# Fitting a minibinder to a Bacteroidales sigma factor

A surface that mixes oily and charged side chains poses a chemical problem: a binder must cover the hydrocarbon without stranding charges away from water. This site, on an RNA polymerase sigma factor from Bacteroidales, is such a surface, with leucines and aromatic rings lying among arginines. Nothing here is measured in a lab; structures and outcomes alike are computed.

The target sequence is: MKVDGHLLIDLKNGDEKAFETLFWKYNEHVYHFIYSLLYEKSMAEDLTQNVFLKIWEKHETIDVEQNFDAYLFTIARNLVYKETENRLLSEKLTESLQRQLSDADSLTEERIDAESLREYINSLIEELPPSRREIFRLSRHEHLSYREIAERLSISEKTVETQVNRALRFLRDRLSSDGFLRVISLFL

The starting binder, with two helices and 66 residues, is: MSEEERRVSEFLEELASFMRRRLRIFERGLSEGSPILSEEEIEELKRIFWYRLGQDVADMILDLFL

Modelled complex:
Amino acid sequence: MKVDGHLLIDLKNGDEKAFETLFWKYNEHVYHFIYSLLYEKSMAEDLTQNVFLKIWEKHETIDVEQNFDAYLFTIARNLVYKETENRLLSEKLTESLQRQLSDADSLTEERIDAESLREYINSLIEELPPSRREIFRLSRHEHLSYREIAERLSISEKTVETQVNRALRFLRDRLSSDGFLRVISLFL
Amino acid sequence: MSEEERRVSEFLEELASFMRRRLRIFERGLSEGSPILSEEEIEELKRIFWYRLGQDVADMILDLFL
């Protein structure tokens, strides 16, 4: 995209019409960039507005000789990074994902079936600590309410809830960050 | 084929379509949004993309089996 130097000078001087012109010109491109990373409409809308809010707040510091596209998308990238960094996992997770991307490009096209997927999930359930596994199976396989589990095991409902949530978090982390994405991509 | 096997097979096809669509959207957004990104910046964005996709895929699978 190309921006007139006069428009940036006007923006630097606090011209509201210049700001509106830049917003209209760029807002959809900024939205698509953010949405492609987050895949969440509400958050992409919010962060897009925050990009333009930051441009307006710092309009006096704009370098009118710099590439405005680079400035704009640097702000957008930094807001996405900040939004995900508060919830991103360790360097170990990041390295695992990068490795999976490389390995997936070299693998075969055979499709995963229902039995293989079920066996994998069951193997992850077997990795749970024994008491957590028992609580999880009572909840998900025997369909007991948290109250019923609490009564059977003589523990609080809060303890049952905590153990089920920890089990789900463990399974979710394994399905999202270990070799599973690699296995799934083999069959896609 | 049992009904459960059919349901999971249909789910796997939906998952593949979801992942392909999500990847296509990412590639277009990356190419549209910032032709000036360094190689390091592109790798950072790929890490964010795969992190978000992995969370959604795990949720879809857990919803089916649990």

Each design mutates the template, meaning the best binder so far, and is compared with it.

1. Problem: Would F26E strengthen the binder's predicted grip? Solution: No, it weakens it greatly, and the template stays. Binder Phe26, in the first helix, rests against target Leu37. With glutamate there, the complex cannot be modelled reliably. A charge is probably a poor replacement for a ring that covers hydrocarbon.

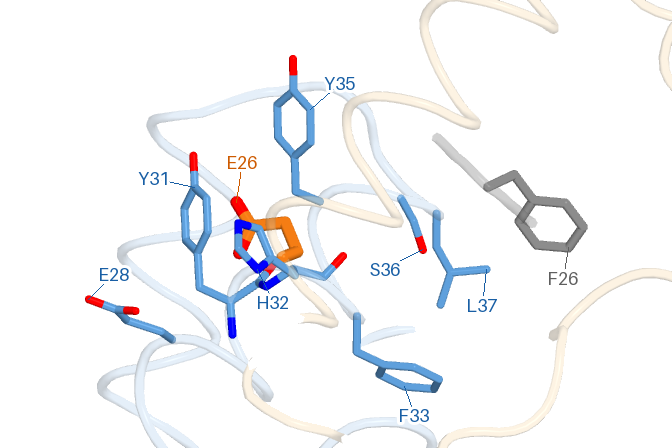
F26E overlaid on the template's pose near target Phe33, Ser36 and Leu37, with the old side chain gray, the new one orange and target residues blue. Each close-up shows one of several predicted models, with close polar atoms joined by dashes; the text follows the consensus of the predictions, so the two can differ.

2. Problem: Suppose we swap in Q55D. Is that a predicted upgrade? Solution: No, a large downgrade, so it is dropped. Binder Gln55, in the second helix, lies against target Arg172. Aspartate might seem a natural partner for arginine, yet no dependable binding arrangement emerges. It may be too short, or glutamine's neutral amide may matter.

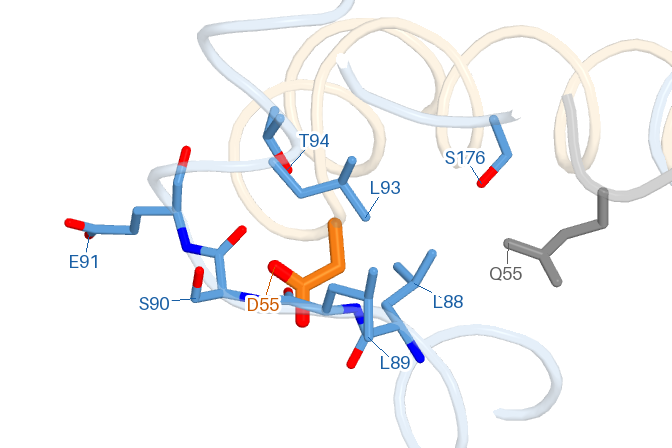
Q55D overlaid on the template's pose, with target Leu89, Glu91 and Ser176.

3. Problem: True or false: F65K costs the binder some predicted binding. Solution: False; it gains a great deal and becomes the template. In the binder's tail, Phe65 touches target Leu117, Arg118 and Ile121, whereas Lys65 lies along target Arg140. Elsewhere, binder Glu32 reaches target Phe73, and binder Glu44 forms a salt bridge with target Arg77. Lysine and arginine do not attract, so the benefit may come from a polar residue letting the tail settle differently.

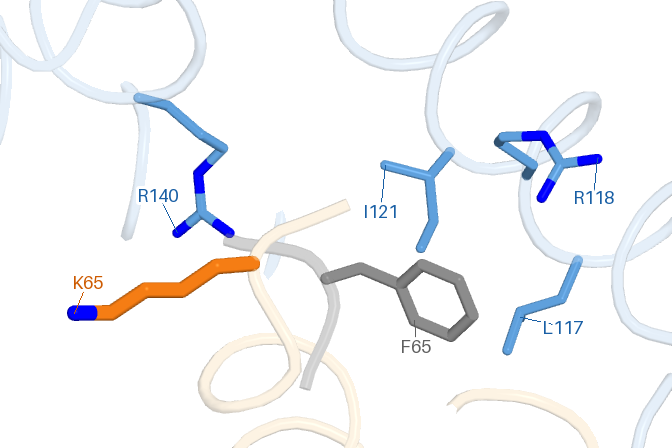
F65K with target Leu117, Arg118, Ile121 and Arg140.

4. Problem: Real talk, are L37F and G54S together bad news for predicted binding? Solution: No, good news: it rises, and both enter the template. In the loop between the binder's helices, Leu37 touches target Phe33; the larger Phe37 also reaches target Phe73, Thr74 and Arg77. In the second helix, Gly54 only grazes target Ser176 and Phe180, while Ser54 sits against both and hydrogen bonds to the Ser176 backbone. The Glu44 salt bridge disappears. Either mutation could help, but neither is tested alone.

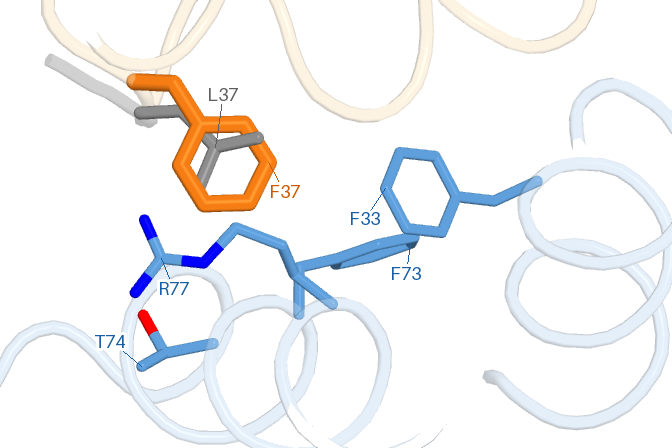
L37F with target Phe33, Phe73, Thr74 and Arg77.

5. Problem: Can you tell me whether L12F damages the modelled interface? Solution: Yes, binding likely suffers, and the template stands. Binder Leu12, in the first helix, nestles among target Ile112, Ala114 and Phe187. Phe12 keeps Ala114 but otherwise meets Leu117, Arg118 and Ile121. The binder moves, and its Glu4 loses a salt bridge to target Arg118. The ring seems too bulky for leucine's niche.

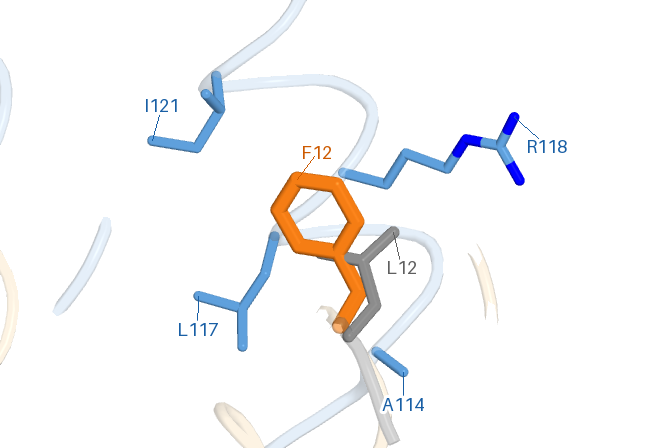
L12F with target Ala114, Leu117, Arg118 and Ile121, the template overlaid on the new pose.

6. Problem: Would G29W with K65D tighten the predicted grip? Solution: No, it stays roughly where it was, and neither is kept. Binder Gly29, in the first helix, skims target His32, Phe33 and Ser36; Trp29 leans on the latter two. In the tail, Asp65 turns lysine's contact with target Arg140 into a salt bridge. However, binder Glu32 loses its hydrogen bond to target His29, so gains and losses may cancel.

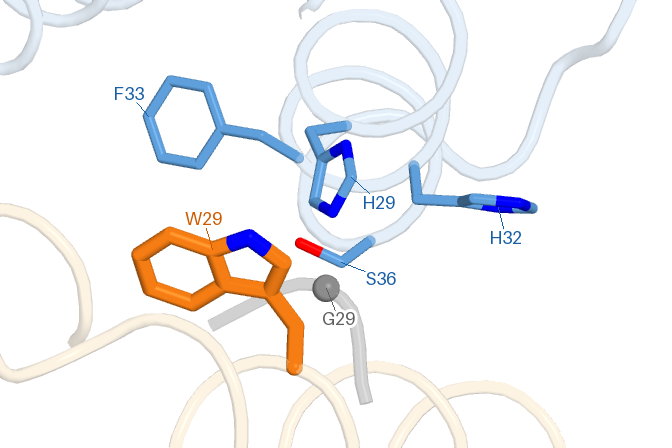
G29W with target His29, His32, Phe33 and Ser36.

7. Problem: Suppose E4D and F11I go in together. Does predicted binding get an upgrade? Solution: No, it is more of a wash, and the template is unchanged. Both sit early in the binder's first helix. Asp4 preserves glutamate's salt bridge to target Arg118 despite being shorter. Phe11 only brushes target Leu117, and Ile11 finds no lasting partner, so there is probably little to lose.

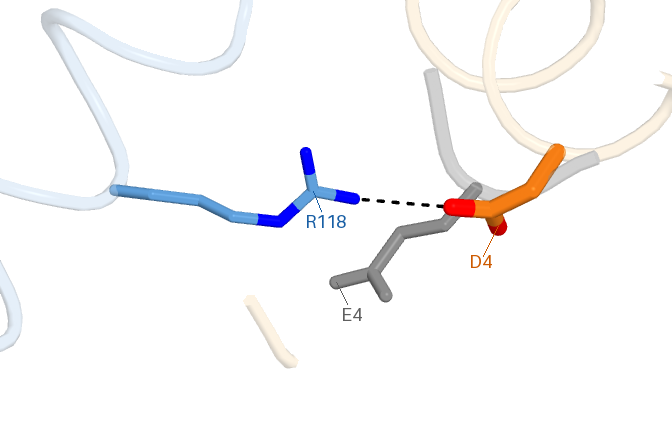
E4D with target Arg118.

8. Problem: True or false: L66R costs the binder predicted binding. Solution: True, much is lost, and leucine stays. The binder's terminal Leu66 now covers target Leu117, Arg118 and Ile121, the patch Phe65 once held, while its backbone hydrogen bonds to target His141. Arginine yields no trustworthy complex. It would bring positive charge to a greasy patch already bordered by arginine, a plausible mismatch.

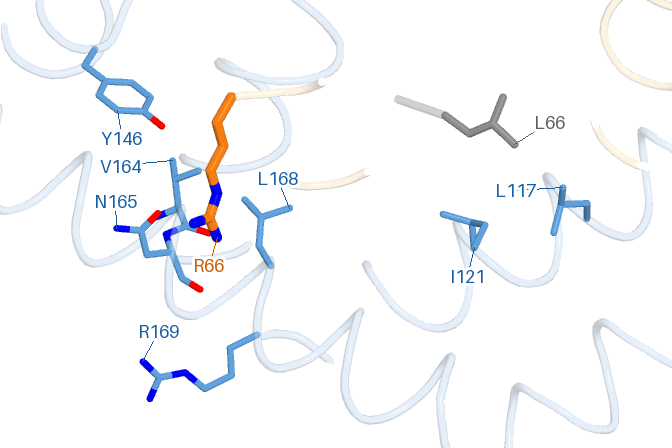
L66R overlaid on the template's pose, with target Leu117, Ile121 and Leu168.

9. Problem: Honestly, is L66Q bad news for predicted binding? Solution: Yes, it suffers badly, and this mutation is discarded too. Again the binder's placement becomes uncertain when Leu66 no longer covers that patch. Glutamine is neutral, so charge alone cannot explain both results. The position appears to need leucine's oily bulk.

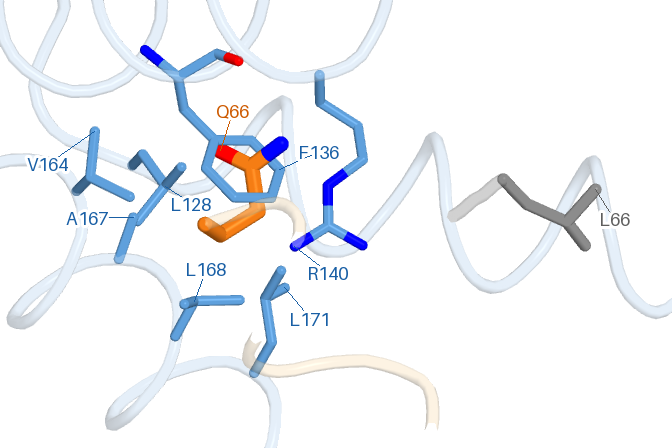
L66Q overlaid on the template's pose, with target Phe136, Arg140 and Leu171.

10. Problem: Can you say whether E44R harms the modelled interface? Solution: No, it likely benefits binding, and it joins the template. Binder Glu44, in the second helix, makes only glancing contact with target Tyr81 and Leu88. Arg44 lies against both, though binder Phe37 lets go of target Thr74. Arginine's long stem and flat tip probably cover these side chains while its charge stays near water.

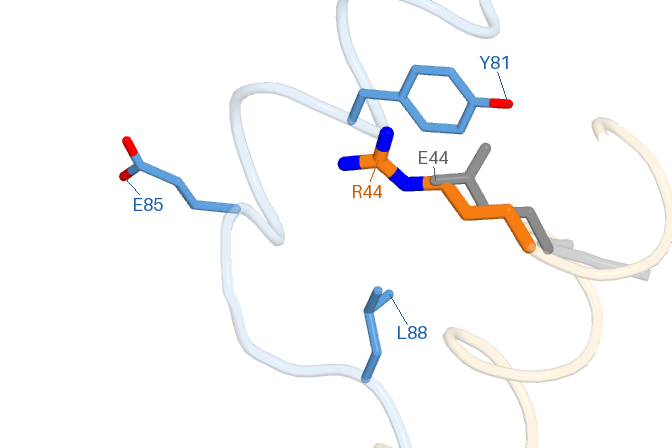
E44R with target Tyr81, Glu85 and Leu88.

11. Problem: Would L62W give a stronger predicted grip? Solution: No, a far weaker one, so the template holds. Binder Leu62, late in the second helix, fits against target Leu171, Arg172 and Leu175, with a backbone hydrogen bond to target Arg140. Trp62 trades all this for target Leu168. The binder shifts, and its Val8, Phe11 and Leu12 lose contacts. Tryptophan is probably too large here.

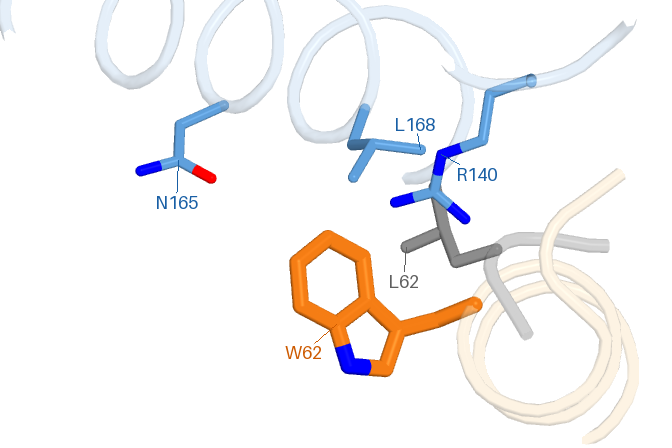
L62W with target Arg140, Asn165 and Leu168, the template overlaid on the new pose.

12. Problem: Suppose we pair F26L with E41L. Is that an upgrade in the prediction? Solution: No, a steep downgrade, and both are set aside. Binder position 26 leaves target Leu37 for Tyr39. In the second helix, binder Glu41 has a salt bridge with target Arg77, which Leu41 exchanges for contact with target Tyr81. Losing the ring, the charge pair or both could be responsible.

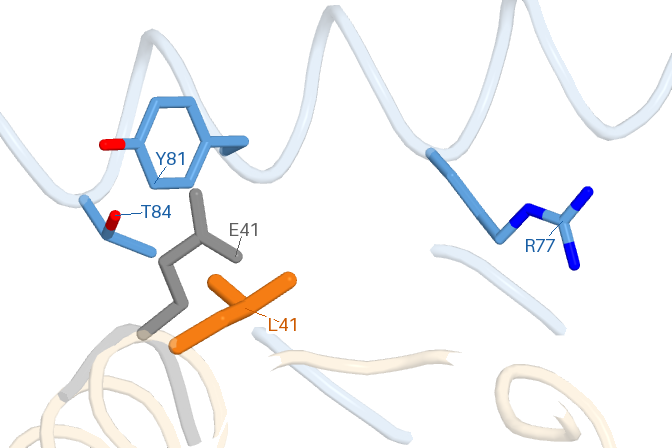
E41L with target Arg77, Tyr81 and Thr84.

13. Problem: True or false: L30I sacrifices some predicted binding. Solution: False; binding is retained, though without a clear gain the template keeps leucine. Binder Leu30, in the first helix, hardly reaches target Ser36, and Ile30 is only loosely near target Phe33, Ser36 and Leu37. Such a peripheral position plausibly accepts either shape.

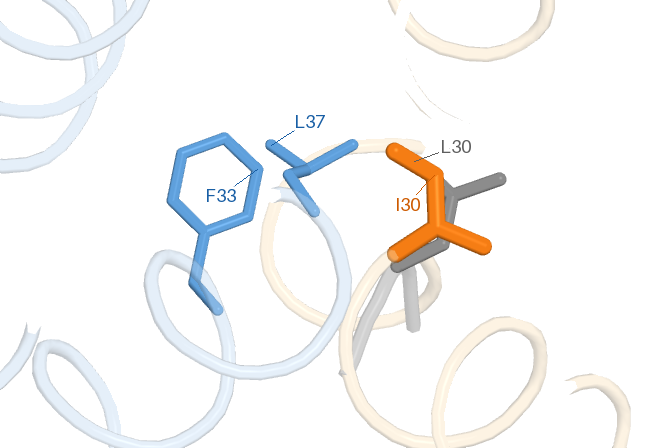
L30I with target Phe33 and Leu37.

14. Problem: Frankly, is R22V bad news for predicted binding? Solution: Yes, it drops sharply, and arginine stays. Binder Arg22, in the first helix, lies against target Tyr39, while Val22 holds no consistent contact. The binder repositions, separating its Leu12 from target Phe187. Valine likely lacks the reach, and its branched shape also suits helices less well.

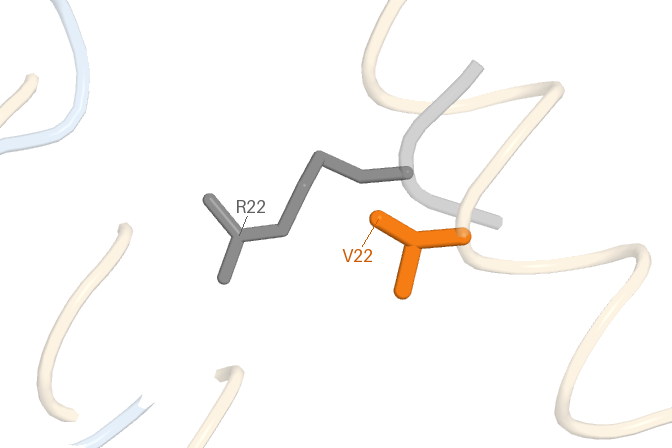
R22V, with the template overlaid on the new pose and no target residue close enough to draw.

15. Problem: Can you tell me whether L45R with L66V damages the modelled interface? Solution: Yes, binding likely suffers heavily, and neither is carried forward. Binder Leu45, in the second helix, covers target Phe33 and Leu37; Arg45 finds no stable partner. In the tail, Val66 keeps target Arg118 and the backbone bond to His141 but gives up Leu117 and Ile121. Both mutations remove hydrophobic contact, so the blame cannot be divided.

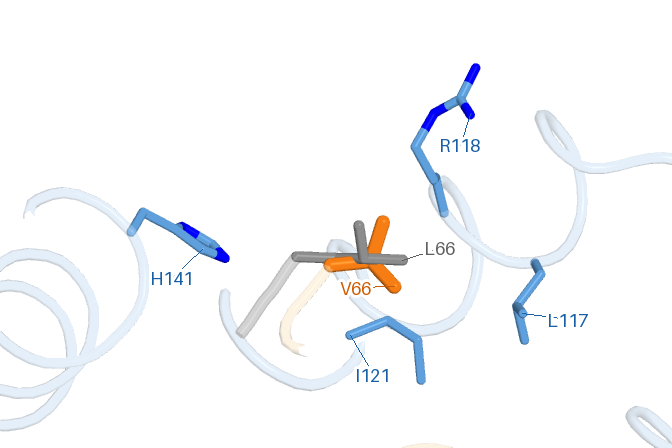
L66V with target Leu117, Arg118, Ile121 and His141.

The best binder is design 10, which carries L37F, E44R, G54S and F65K. It is predicted to bind far better than the start, with a confidently modelled interface.

Its sequence is: MSEEERRVSEFLEELASFMRRRLRIFERGLSEGSPIFSEEEIERLKRIFWYRLSQDVADMILDLKL

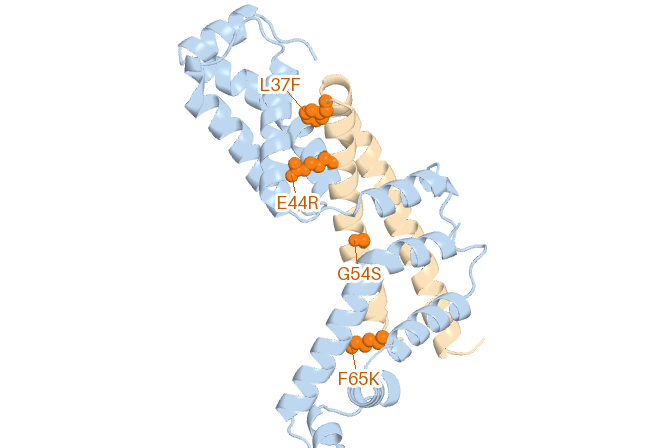
The final complex, with the target pale blue, the binder pale orange and the mutated side chains as orange spheres.

What does this target want? The predictions favor well-fitted hydrophobic side chains: binder Phe26 and Leu45 around target Leu37, Leu12 by target Phe187, Leu62 by target Leu171 and Leu175, and Leu66 by target Leu117 and Ile121. They favor binder Phe37 and Ser54, at least as a pair, for aromatic contact and a backbone hydrogen bond.

They also favor long arginines at binder positions 22 and 44, against target tyrosines, and a polar residue such as lysine at 65. Binder Gln55, which hydrogen bonds to target Arg172 and Ser176 in the final model, is worth keeping, as is probably the salt bridge from Glu41. Positions 4, 11 and 30 appear tolerant of modest changes.

The changes to avoid, in these predictions, are polar side chains at binder positions 26 and 66, large rings at 12 and 62, and the shorter valine at 22 or aspartate at 55.